Target, a glutaredoxin family protein: MATKIIVYTKNNCPNCMHVKFGLKAAEVEFEERNIEEKEEYRKEFDTYGYNAAPVTVFPSGNVLAGFERKEFEDELGF

Starting antibody Fv, with heavy (HC) and light (LC) chains each numbered sequentially: VH: QVQLVQSGAEVKKPGASVKVSCKASGYTFTDTNMHWVRQAPGQGLEWMGYINPESGTTKYNEKFRGKATMTSDTSASTAYMELSSLRSDDTAVYYCARGESFFSPLAYWGQGTTVTVSS VL: DIVMTQSPSTLSASVGDRVTITCKASQDIVYFLAWYQQKPGKAPKLLISDTTNLQSGVPSRFSGSGSGTEFTLTISSLQPDDFATYFCQQYVGEKSTFGQGTKLEIK

All complexes were modelled and all binding outcomes predicted from them, not measured.

## Mutant 1: HC 102

In silico, HC F102->Y raised affinity for the target. In CDR-H3, tyrosine lay against target A25, A26 and F78 just as phenylalanine had, while neighbouring HC S101 gained contact with target F78. The added hydroxyl had no evident partner, so the benefit may have come from a subtle settling of the loop. This mutant became the current lead.

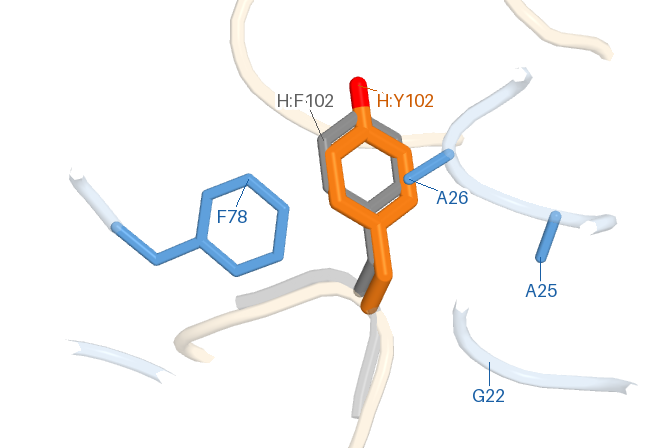
HC F102->Y beside target A25, A26 and F78, with the old side chain gray, the new one orange and target residues blue. These views use one predicted model apiece and draw its polar contacts as dashes; the discussion ignores those that don't recur across predictions.

## Mutant 2: HC 103

Against the target, the HC F103->M form was predicted to perform better than the current lead. Methionine kept the contacts with target G22, F67 and F78 and the backbone hydrogen bond to R69, trading L23 and L76 for H18 and F72. Its flexible chain may have fitted this largely hydrophobic patch better, although HC S104 lost its hydrogen bond to target R69. The edit was carried forward.

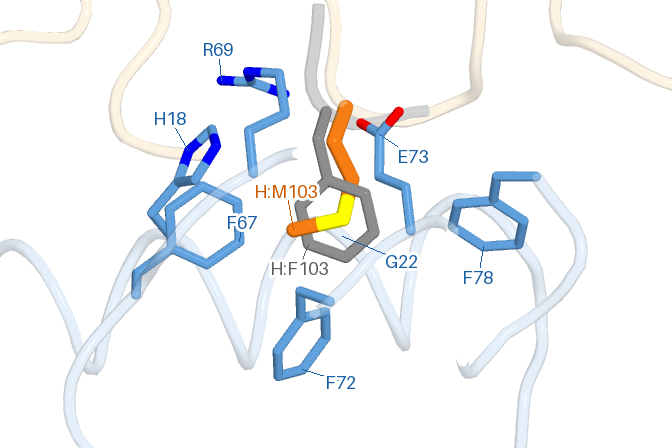
HC F103->M among target H18, G22, F67, R69, F72 and F78.

## Mutant 3: HC 57

When HC T57->I was introduced into the current lead, predicted binding declined sharply. The CDR-H2 threonine had hydrogen-bonded to target E27, and with isoleucine the binder could not be placed reliably. Putting a hydrocarbon beside that carboxylate probably deprived it of a polar partner. The edit was dropped.

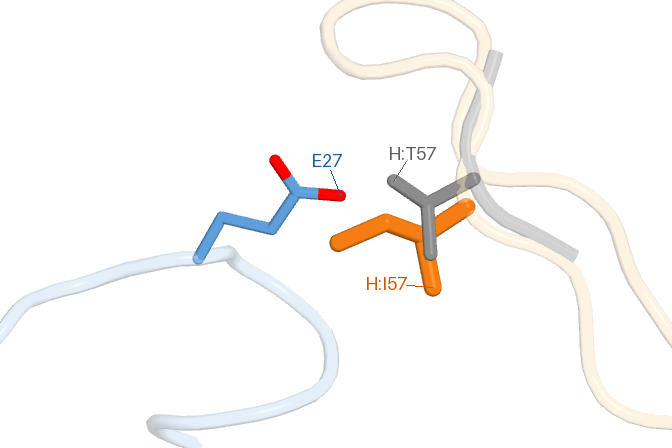
HC T57->I near target E27, overlaid on the earlier pose.

## Mutant 4: HC 101 and LC 32, 50, 91

Compared with the current lead, HC S101->L with LC F32->L, D50->L and Y91->K produced much looser computed binding. No dependable complex emerged. HC S101 had hydrogen-bonded to target E73, LC F32 had covered target H18 and F67, and the LC Y91 backbone had bonded to target H18. Losing the salt bridge from LC D50 to target R69 was one plausible cost, but no edit was isolated. None was kept.

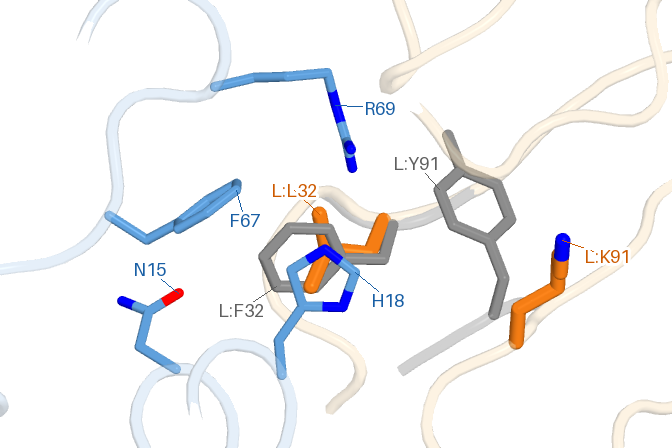
LC F32->L and Y91->K near target N15, H18, F67 and R69, overlaid on the earlier pose.

## Mutant 5: LC 93

Given LC G93->F, the model expected greatly diminished binding. This CDR-L3 glycine had only grazed target M17 and F21, and the mutant had no convincing bound arrangement. A bulky ring may have crowded the target helix or distorted the binder loop. Glycine stayed.

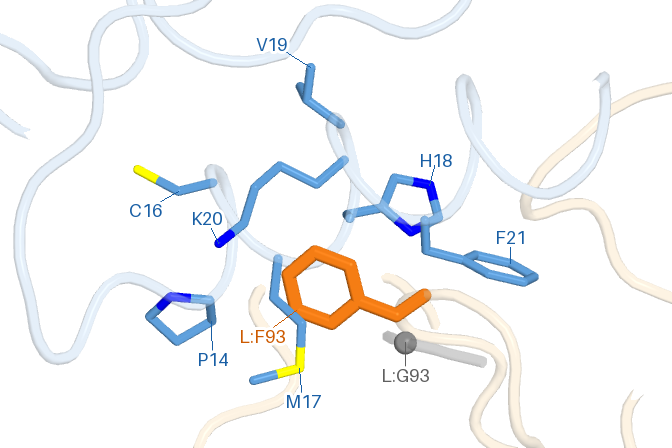
LC G93->F near target M17, H18 and F21, overlaid on the earlier pose.

## Mutant 6: HC 33, 103, 107 and LC 94

In silico, HC N33->L, M103->F and A107->M with LC E94->D lowered affinity. HC L33 rested against target A25 but lacked asparagine's hydrogen bond to its backbone. The shorter LC D94 still reached target F21 but no longer K24. HC F103 touched target L76 in place of F72, and HC 107 made no lasting contact either way. The cost could not be assigned to one edit, and the set was discarded.

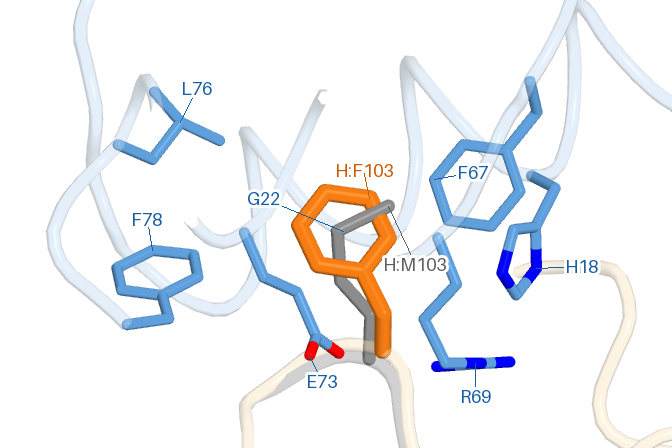
HC M103->F among target H18, G22, F67, R69, L76 and F78.

## Mutant 7: LC 31

The LC Y31->G form was predicted to perform on a par with the current lead. Removing this CDR-L1 side chain removed a hydrogen bond to the backbone of target F67. Elsewhere, HC Y50 lost contact with target F21, while the HC M103 backbone gained a bond to target H18. Either the tyrosine contributed little or these changes offset one another. The edit was not adopted.

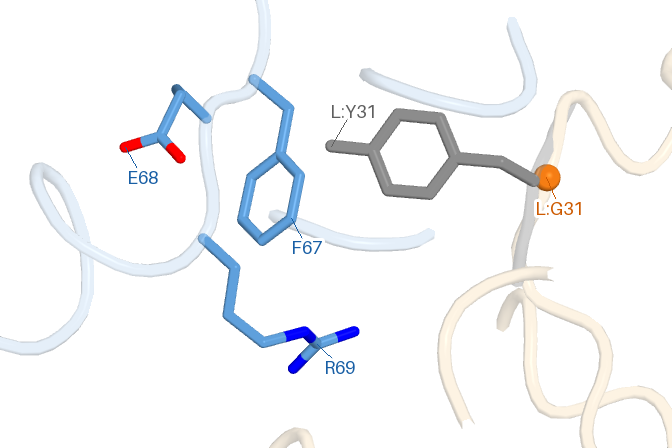
LC Y31->G beside target F67, E68 and R69.

## Mutant 8: HC 52, 57 and LC 93, 94

When HC N52->K and T57->S were introduced with LC G93->A and E94->D, modelled binding fell steeply. HC N52 had bonded to the backbone of target A25, and HC T57 to target E27, while the LC pair had faced target M17, F21 and K24. Lysine might seem a natural partner for that glutamate, but could have been too long for the site. With no reliable structure, the cause remained open, and the current lead stood.

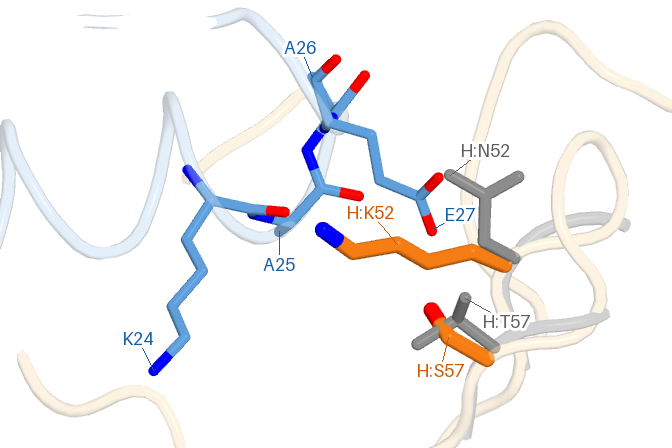
HC N52->K and T57->S near target K24, A25, A26 and E27, overlaid on the earlier pose.

## Mutant 9: HC 52

HC N52->T alone produced far looser predicted binding than the current lead. Asparagine had bonded to the backbone of target A25 and leaned against E27, whereas the threonine mutant could not be positioned with confidence. The shorter, branched side chain probably could not reproduce the amide's reach and bonding geometry. Asparagine was retained.

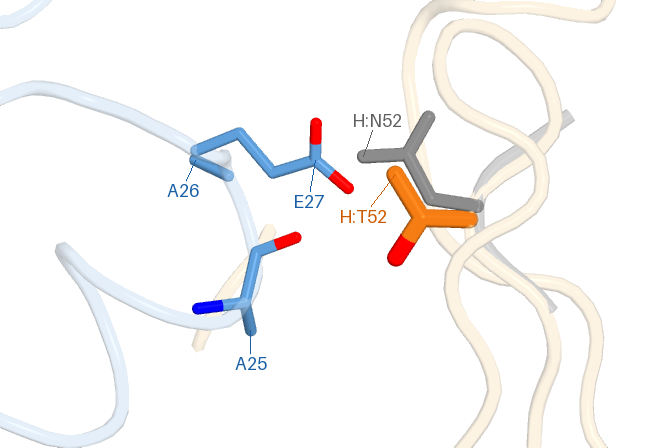
HC N52->T near target A25, A26 and E27, overlaid on the earlier pose.

## Mutant 10: LC 91

Given LC Y91->H, the model expected much weaker binding. Tyrosine had bonded to target H18 through its backbone, which histidine also offers, and the mutant yielded no trustworthy complex to inspect. The contacts therefore did not explain the loss. The edit was set aside.

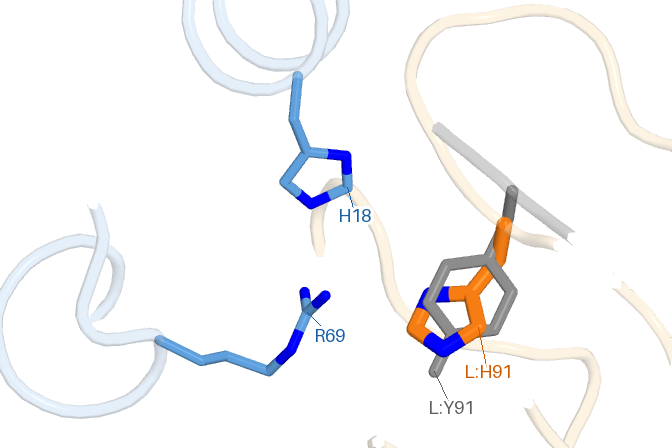
LC Y91->H near target H18 and R69, overlaid on the earlier pose.

## Mutant 11: HC 33

In silico, HC N33->D lowered affinity severely. The CDR-H1 asparagine had hydrogen-bonded to the backbone of target A25, and with aspartate the binding mode became uncertain. Aspartate is similar in size, but cannot donate a hydrogen bond and may have placed an unfavourable charge beside a backbone carbonyl. The current lead was unchanged.

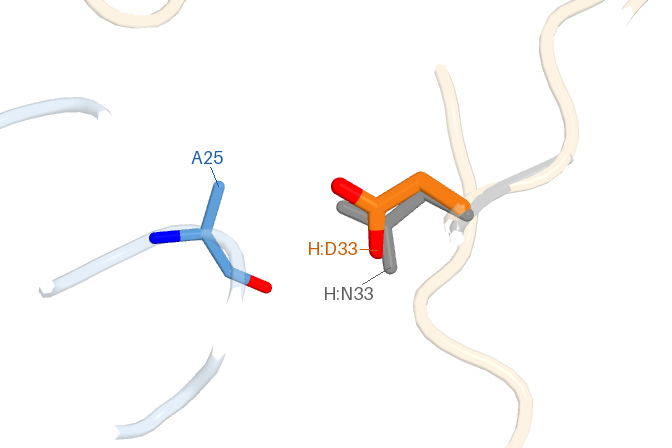
HC N33->D near target A25, overlaid on the earlier pose.

## Mutant 12: HC 103 and LC 30, 31, 53

The form combining HC M103->F with LC V30->G, Y31->K and N53->K was predicted to outperform the current lead. HC F103 sat against target G22, F67, L76 and F78, with its backbone bonded to H18 and R69, and HC S104 regained its bond to target R69.

LC G30 gave up most of valine's contact with target P14 and N15, but LC F32 now reached both, perhaps using the freed space. LC K31 preserved the bond to the backbone of target F67, and LC K53 made no persistent contact. LC D50 lost packing against target R69 but kept the salt bridge.

Methionine had been favoured at HC 103 when tested alone, so the return of phenylalanine could not be credited by itself. All four edits were carried forward.

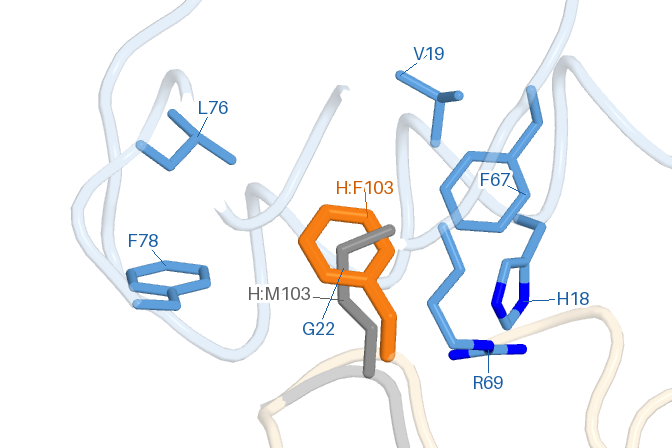
HC M103->F among target H18, G22, F67, R69, L76 and F78.

## Mutant 13: LC 51

When LC T51->A was introduced into the current lead, predicted binding held steady. Neither residue at this CDR-L2 position engaged the target consistently, which probably explained the indifference. The edit was not taken up.

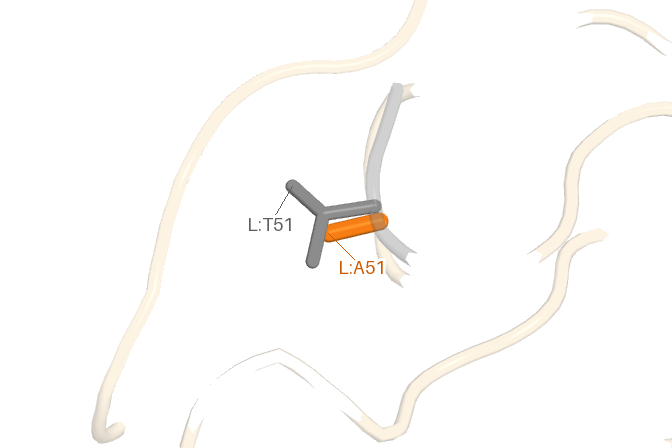
LC T51->A, with no target residue close enough to be drawn.

## Mutant 14: HC 52, 103 and LC 32, 92

Relative to the current lead, HC N52->V and F103->M with LC F32->M and V92->L produced much looser modelled binding. The binder shifted on the target. HC V52 lost hold of target E27, and HC M103 left the hydrophobic patch for target K24 and F30. LC M32 moved to target F21 and K24, while LC L92 touched target M17 and F21 without valine's backbone bonds to H18. Disturbing several anchors together probably caused the slide. The set was rejected.

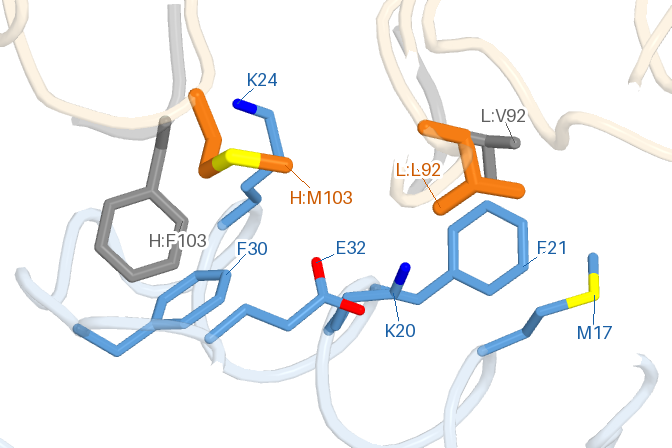
HC F103->M and LC V92->L near target M17, F21, K24 and F30, with the earlier binder overlaid on the mutant's pose.

## Mutant 15: HC 33, 103 and LC 91, 93

Given HC N33->V and F103->M with LC Y91->S and G93->V, the model expected essentially unaltered binding. HC V33 lost the bond to target A25, HC S104 lost its bond to target R69, and LC V92 lost its bond to the backbone of target H18.

Added packing may have compensated: HC M103 extended to target F21 and E73, LC V93 settled against target M17, and HC T57 against target E27. LC S91 kept the backbone bond to target H18. Positions sensitive to earlier edits thus accepted other residues in this combination, but the current lead was retained.

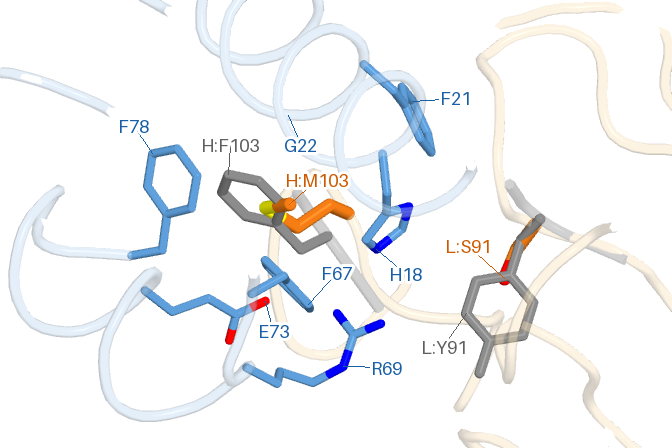
HC F103->M and LC Y91->S among target H18, F21, F67, R69, E73 and F78.

## The preferred design and what the target wants

Mutant 12 was the best overall, with far better predicted binding than the start and a confidently modelled interface. Its net edits were HC F102->Y and LC V30->G, Y31->K and N53->K.

Final sequence: VH: QVQLVQSGAEVKKPGASVKVSCKASGYTFTDTNMHWVRQAPGQGLEWMGYINPESGTTKYNEKFRGKATMTSDTSASTAYMELSSLRSDDTAVYYCARGESYFSPLAYWGQGTTVTVSS VL: DIVMTQSPSTLSASVGDRVTITCKASQDIGKFLAWYQQKPGKAPKLLISDTTKLQSGVPSRFSGSGSGTEFTLTISSLQPDDFATYFCQQYVGEKSTFGQGTKLEIK

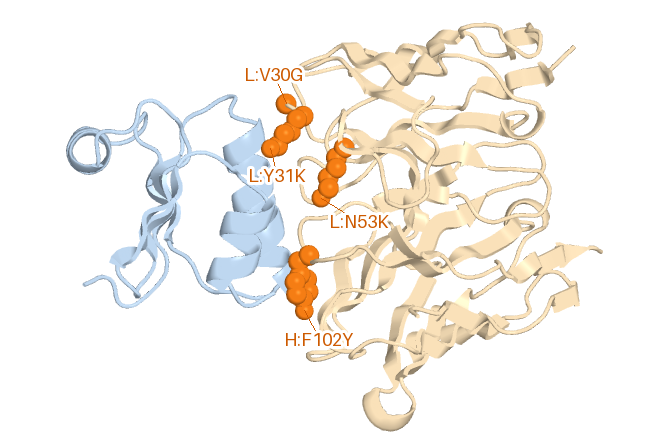
The whole final complex, with the target pale blue, the binder pale orange and side chains that differ from the start as orange spheres.

The predictions favoured a hydrophobic CDR-H3 tip: tyrosine at HC 102 against target A25, A26 and F78, and phenylalanine or methionine at HC 103 against target G22, F67 and F78. They also favoured compact polar partners for target E27, supplied by HC N52, S55 and T57. The best design held target E73 with HC S101, target R69 with HC S104 and acidic LC D50, and target K24 with LC E94. Aromatic LC F32 and compact LC V92 covered the target helix around P14 and H18. These supporting residues were never edited singly.

The predictions argued against isoleucine at HC 57, threonine at HC 52, aspartate at HC 33, histidine at LC 91 and phenylalanine at LC 93. Valine at HC 33 and LC 93 and serine at LC 91 were tolerated together, alongside HC M103. The clearest freedom lay at LC 31 and LC 51, where trimming the side chain left predicted binding about the same.